The target was an extracellular solute-binding protein from Paenibacillus: MRGIRRGLVVLSLFMSMLVLNACGEEPADFTMFMMAQGAVPSEITTAIQDDLTEQYKDQFTIQVVSPPMYNIQRLLIEYAANKNSLIILPKDDIKAYSRNGGHIVLDSYFDQEQYAEGVMEGLVEPGDGKEKKDVLEEHLYALPVSKLPFMEKHGVTNPEFLIAIPANAPNVERSVEVLKMMTDKQ

The starting design was a 64-residue minibinder with three helices: ESEEERRERLEKYLDAFEALLKMGSFSVFRKDLEEAVKAYESGDLDKAEELANELFDMFARHLR

Folding the sequences together gives this model.
């Protein structure tokens, strides 16, 4: 038995593993994450993903992720991941994460008076857990989905839901562009 | 779950906590994260996972 045959078998297995790993596992350029107490119907999340994909197909890829159940551990992981371009959650979750520095400020892009439901306190300077206190400021951090024609078009109108841009979004300018489109007449 | 799959999952989990520390209010948990990472780097995956799960519980309580 010559070592050449063992080397060829190992190389062949390695190449097969590379092909399998490369296929179908690439993350999308733009991910929208939605989570509520009850499941969002898959027909709705699929329709949103298809609509966004058709609008942006020549620019970037789209994924809509909506877990079937509310899970606070999953939510922490999603905020830690630098994959989400937009996040849709119940109002209380959005407020909690704004107070912990989870969202970008939207004041320069949208009118606070038009979207008052999204005005809340957010972290602008962290403390040190000792004598230095967190510095919070009131800004527009989110928009109500009930005021987004794009979301209304897809039947997502619950006034409890807010949409925000995570502070660690992979492309904030792109997130803003898509969010602006969502405010446009459909 | 293979050992390599467990290492990859745990590495991603710890990386998520490092990102959460940058959210300001969680920076007080830096030493706890360093202990979990140290256990991971030494190959003690049982200890690393135990510490990571404890860290998650502390993060969740901090948000409340």

The target site was mostly helical. It offered nonpolar side chains such as I72, L76, I77 and A80, the aromatic rings of Y79 and Y97, polar Q73 and N100, and positively charged R6, along with loop residues such as G101, G102 and P126. All structures and binding outcomes here were computed, not measured.

The starting design had no reliably predicted placement on the target, so its residues had no contacts to assign. The first variant combined F26L in helix 2 with L63Y in helix 3. The predicted effect was negative. The placement stayed uncertain, leaving no contacts to explain the result.

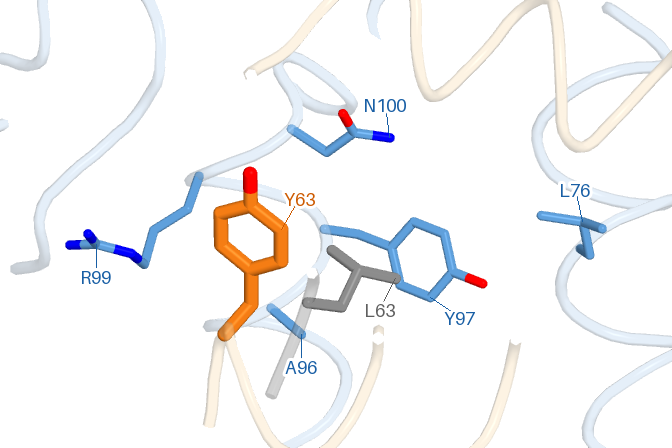
L63Y is shown with target L76, A96, Y97, R99 and N100, with the old side chain gray, the new one orange and target residues blue. Throughout, dashed lines are the polar contacts of just the one model drawn; only those that persist from model to model count as bonds in the text.

F56H exchanged a nonpolar ring in helix 3, also without defined contacts, for a smaller, polar one. This had a negative predicted effect, and the starting design remained the running best. Again, no dependable pose emerged to show why.

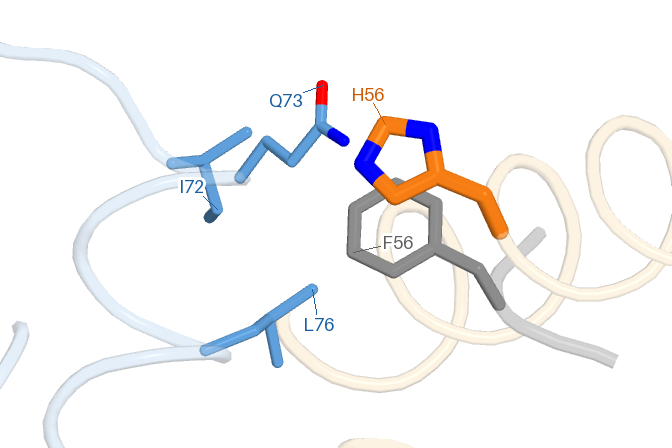
F56H is shown with target I72, Q73 and L76.

S25Q lengthened a polar side chain in helix 2, where serine had no assignable partner. The predicted effect was strongly positive, and this variant became the running best. The binder now had a defined pose, with Q25 resting against target N100 and G101 and hydrogen bonding to the G101 backbone. An attachment to this stretch of target backbone plausibly helped settle the binder in place.

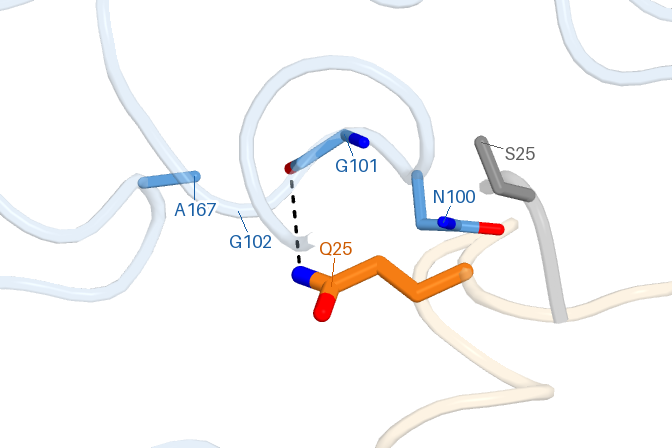
S25Q is shown with target N100, G101, G102 and A167, with the old binder laid onto the new pose.

With Q25 carried forward, H62Q replaced a helix 3 histidine that hydrogen bonded to target N100. The predicted effect was negative. Glutamine only grazed target A96 and N100, although binder F59 gained contact with target Y97. Glutamine can form hydrogen bonds too, but the more rigid histidine ring probably presented its polar atom in a better position.

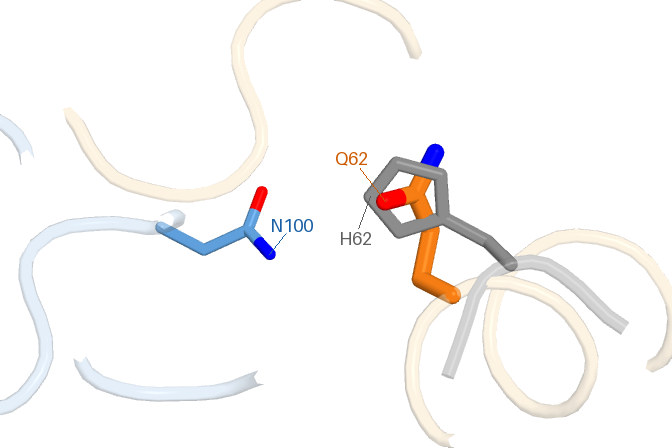
H62Q is shown with target N100.

The next variant paired A16S in helix 1 with A39V in helix 2. Binder A16 had sat against target I77, while A39 had no consistent target contact. A strongly negative predicted effect followed, and the pose became uncertain. A hydroxyl beside isoleucine was a plausible cause, though this pair alone could not separate the replacements.

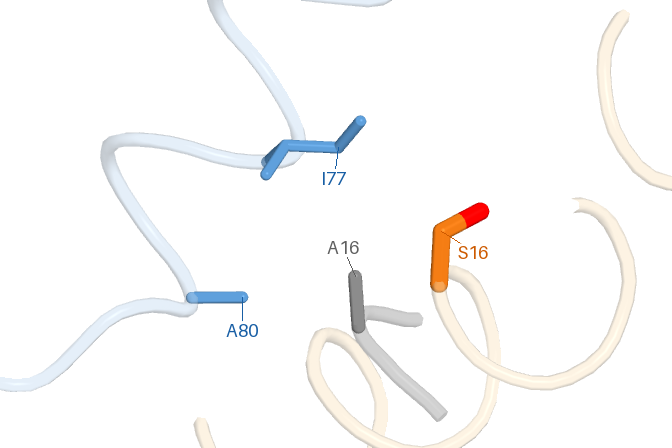
A16S is shown with target I77 and A80.

A16S was then combined with F17Y, adding hydroxyls to neighboring helix 1 residues that touched target I77 and L76, respectively. The predicted effect was large and negative. No reliable placement remained, perhaps because polar groups pay a price for shedding water against side chains that offer no hydrogen bonds in return.

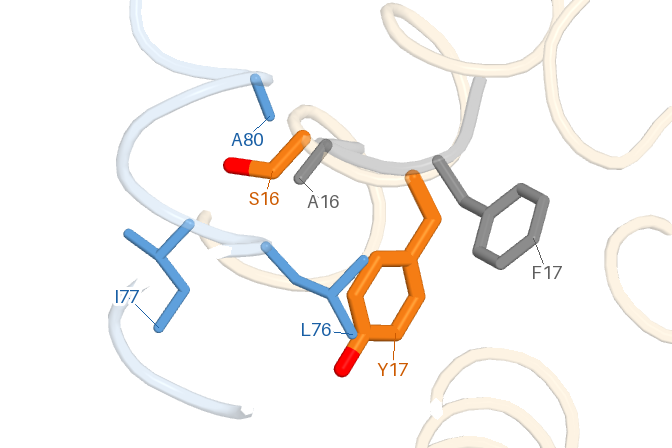
A16S and F17Y are shown with target L76, I77 and A80.

E11R and M23I came together. In helix 1, E11 had touched target R2 and formed a salt bridge with target R6, while M23, in the following loop, lay against target N168. The predicted effect was strongly negative, with no settled pose. Reversing the charge probably created repulsion from the arginines, and branched isoleucine may have fitted less readily than flexible methionine.

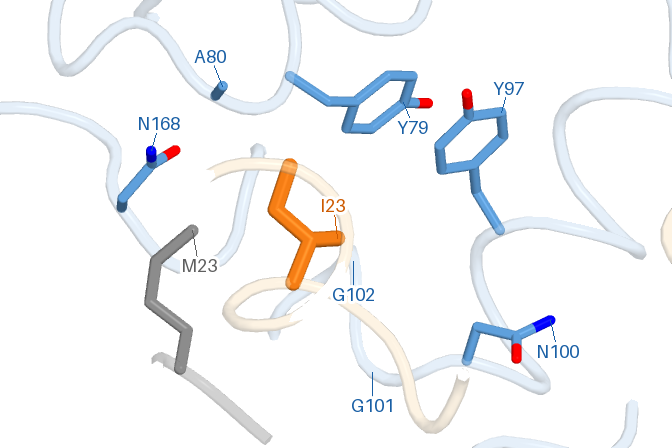
M23I is shown with target Y79, Y97, N100 and N168, with the variant laid onto the earlier design's pose.

A19F enlarged a helix 1 residue that just brushed target A80, and the accompanying F26Q removed a ring that leaned on target Y97 and N100. Together they had a strongly negative predicted effect, and the binder lost its defined position. Crowding at position 19, lost aromatic packing at position 26, or both could have been responsible.

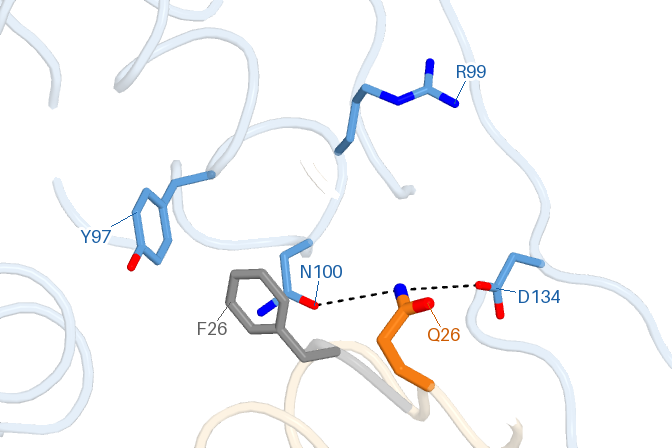
F26Q is shown with target Y97, R99, N100 and D134.

Another variant carried E11N, L20Y and S27D. Binder E11 had paired with target R6, L20 in helix 1 had nestled among target L76, Y79 and A80, and S27 in helix 2 had skimmed target G127, D128, G129 and D134. The predicted effect was negative by a wide margin, and no pose was dependable. Possible causes included the lost salt bridge, an oversized ring at position 20 and a new negative charge near target aspartates.

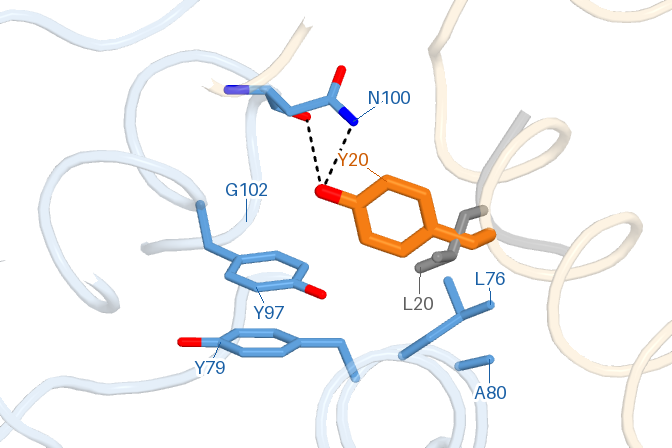
L20Y is shown with target L76, Y79, A80 and Y97.

Q25N and F56M shortened the side chain bonded to target G101 and replaced the ring lying against target I72 and Q73. The predicted effect was strongly negative. In a shifted pose, N25 hydrogen bonded to target D134, M56 met target Q73, L76 and I77, and binder M23 reached target Y79 and Y97. However, binder K12 and F17 lost their packing against target I77 and L76, and binder D15 lost its salt bridge to target R2. The new contacts apparently did not repay those surrendered.

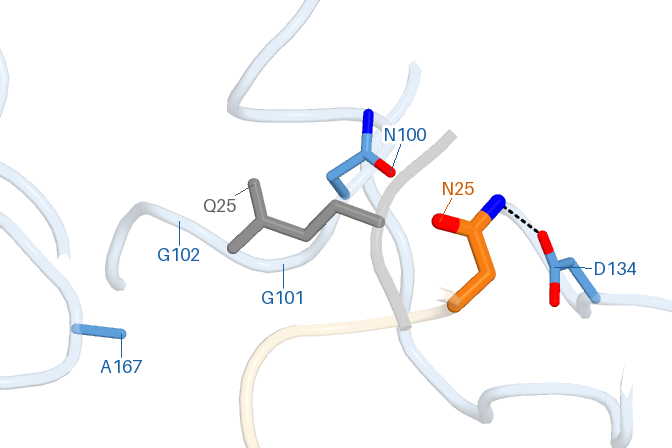
Q25N is shown with target N100, G101, G102 and D134.

A16S was next made alone, at the alanine facing target I77. Its predicted effect was strongly negative, and the placement again became uncertain. This replacement was therefore enough to do harm without A39V or F17Y. Serine likely suited the nonpolar contact poorly, and it also favors helices less than alanine does.

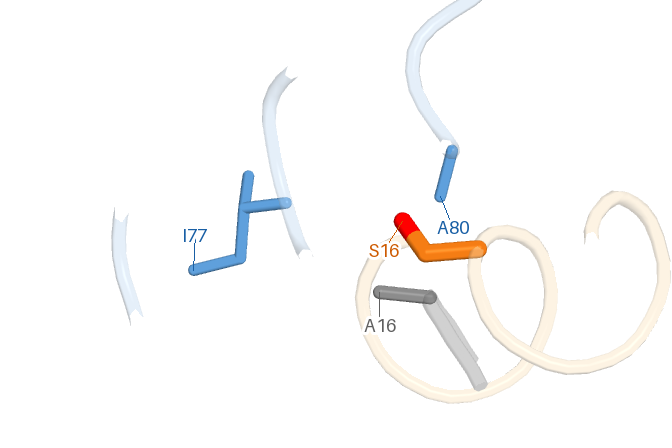
The single replacement A16S is shown with target I77 and A80.

D15E and R30M altered two charged residues. In helix 1, D15 had formed salt bridges with target R2 and R6, and in helix 2, R30 had hydrogen bonded to the backbone of target D128. The pair produced a large negative predicted effect, with no clear pose. Methionine's side chain could not supply that hydrogen bond, and glutamate's extra length may have misplaced an otherwise conserved charge.

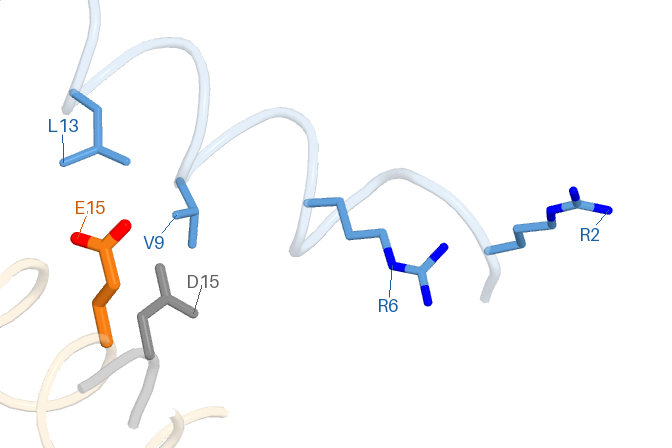
D15E is shown with target R2, R6, V9 and L13.

E11K reversed the charge facing target R2 and R6, while Y13A removed a helix 1 ring that contacted target Q73 and L76. Here the predicted effect was strongly negative, and the binder could not be placed with confidence. Repulsion and lost packing were both plausible. Every variant that altered E11 had fared poorly, but none had altered it alone.

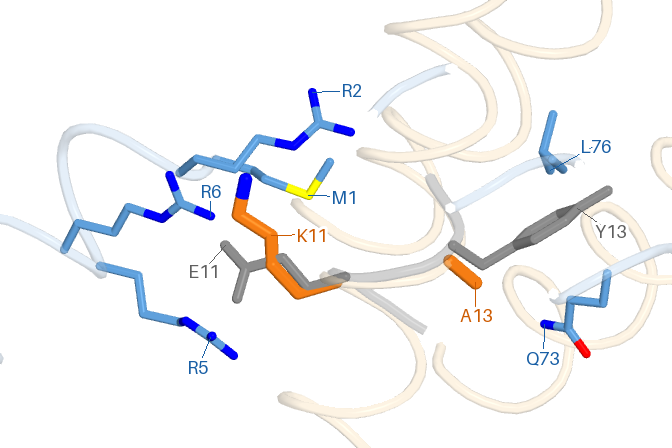
Y13A and E11K are shown with target R2, R6, Q73 and L76, with the variant laid onto the earlier design's pose.

The running best still carried only S25Q when Y40F and L63M were tried. Binder Y40 in helix 2 had hydrogen bonded to target R5, and L63 had touched target I72 and Y97. The predicted effect was positive, and both replacements were kept. M63 retained leucine's partners and added target A96, whereas F40 made no lasting target contact and binder E18 lost a salt bridge to target R2. Methionine's flexible reach may have outweighed these polar losses, though neither replacement was tested separately.

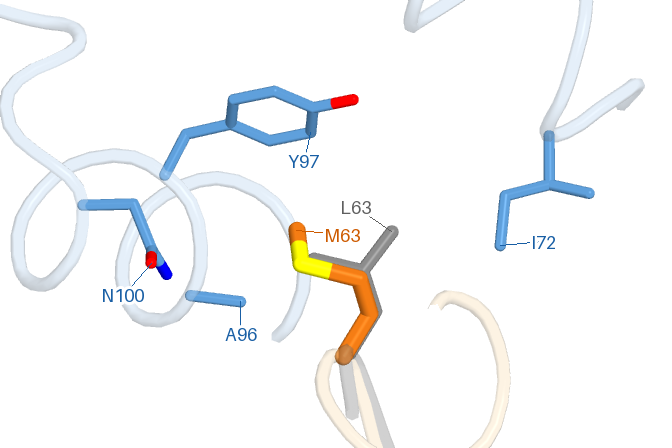
L63M is shown with target I72, A96, Y97 and N100.

K12A and Q25G trimmed two long side chains. In helix 1, K12 had lain against target I77, while Q25 had touched target N100 and bonded to G101. The predicted effect was positive, giving a new running best in a different pose. A12 now touched target V19, and the backbone of G25 hydrogen bonded directly to that of target N100. Glycine may have allowed a closer approach, suggesting that attachment to this region mattered more than glutamine itself, although K12A could also have contributed.

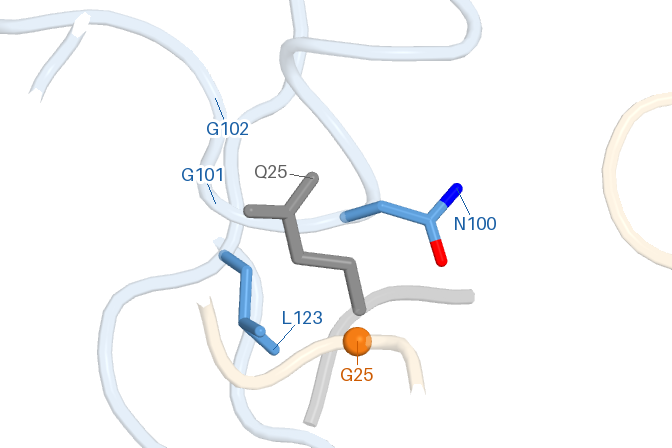
Q25G is shown with target N100, G101, G102 and L123.

On that design, A16V, F17W and S27R enlarged three side chains. Binder A16 now only brushed target A80, F17 had no persistent partner, and S27 lightly touched target P126 and G127. The combination had a positive predicted effect and was retained. The pose shifted, with V16 against target I77, W17 grazing target L76 and R27 resting on target P126. Binder Y13 left target M15 and hydrogen bonded to Q73, while binder F26 moved from target L76 to Y97 and N100. Unlike serine, valine offered I77 a nonpolar surface, which may have helped, but the gain could be assigned only to the three together.

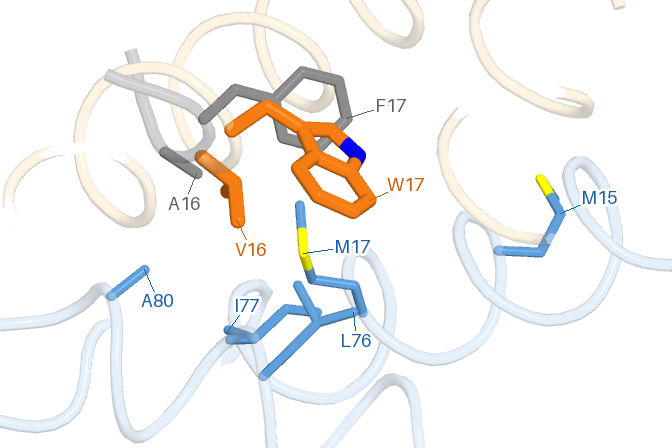
A16V and F17W are shown with target M15, M17, L76, I77 and A80.

That variant was the overall best, predicted to be far better than the start and to form a well-defined interface. It carried K12A, A16V, F17W, S25G, S27R, Y40F and L63M.

Its sequence was: ESEEERRERLEAYLDVWEALLKMGGFRVFRKDLEEAVKAFESGDLDKAEELANELFDMFARHMR

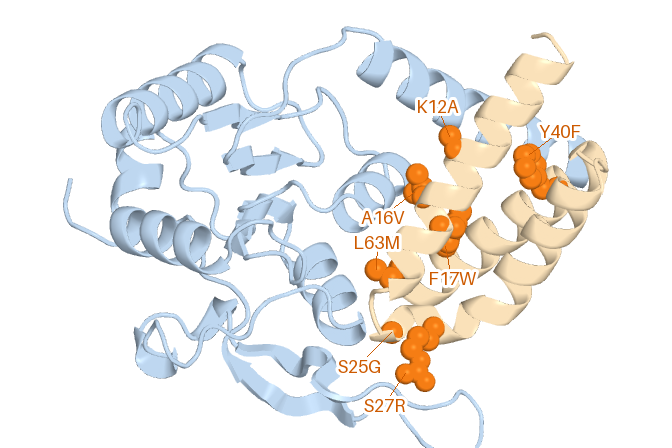
The whole final complex is shown with the target pale blue, the binder pale orange and side chains that differ from the start as orange spheres.

The predictions favored a nonpolar binder face over target I72, L76, I77, Y79 and A80, supplied by small A19, aliphatic V16 and L20, and aromatic F56 and F59. Around target Y97, they favored flexible M23 and M63 alongside the ring of F26. Polar contacts complemented this packing: binder H62 and the G25 backbone bonded to target N100, binder Y13 bonded to target Q73 while touching F14, and binder D57 formed a salt bridge with target R6. Binder R9, R27 and N53 added packing against target L11, P126 and V10, respectively. Several of these positions were never varied, so their roles rested on modelled contacts alone.

The clearest choices to avoid, in the designs where they were tried, were serine at position 16, histidine at 56 and glutamine at 62. Combined replacements also argued, less directly, against large rings at 19 and 20, against removing the rings at 13 and 26, and against placing positive charge opposite the target's arginines.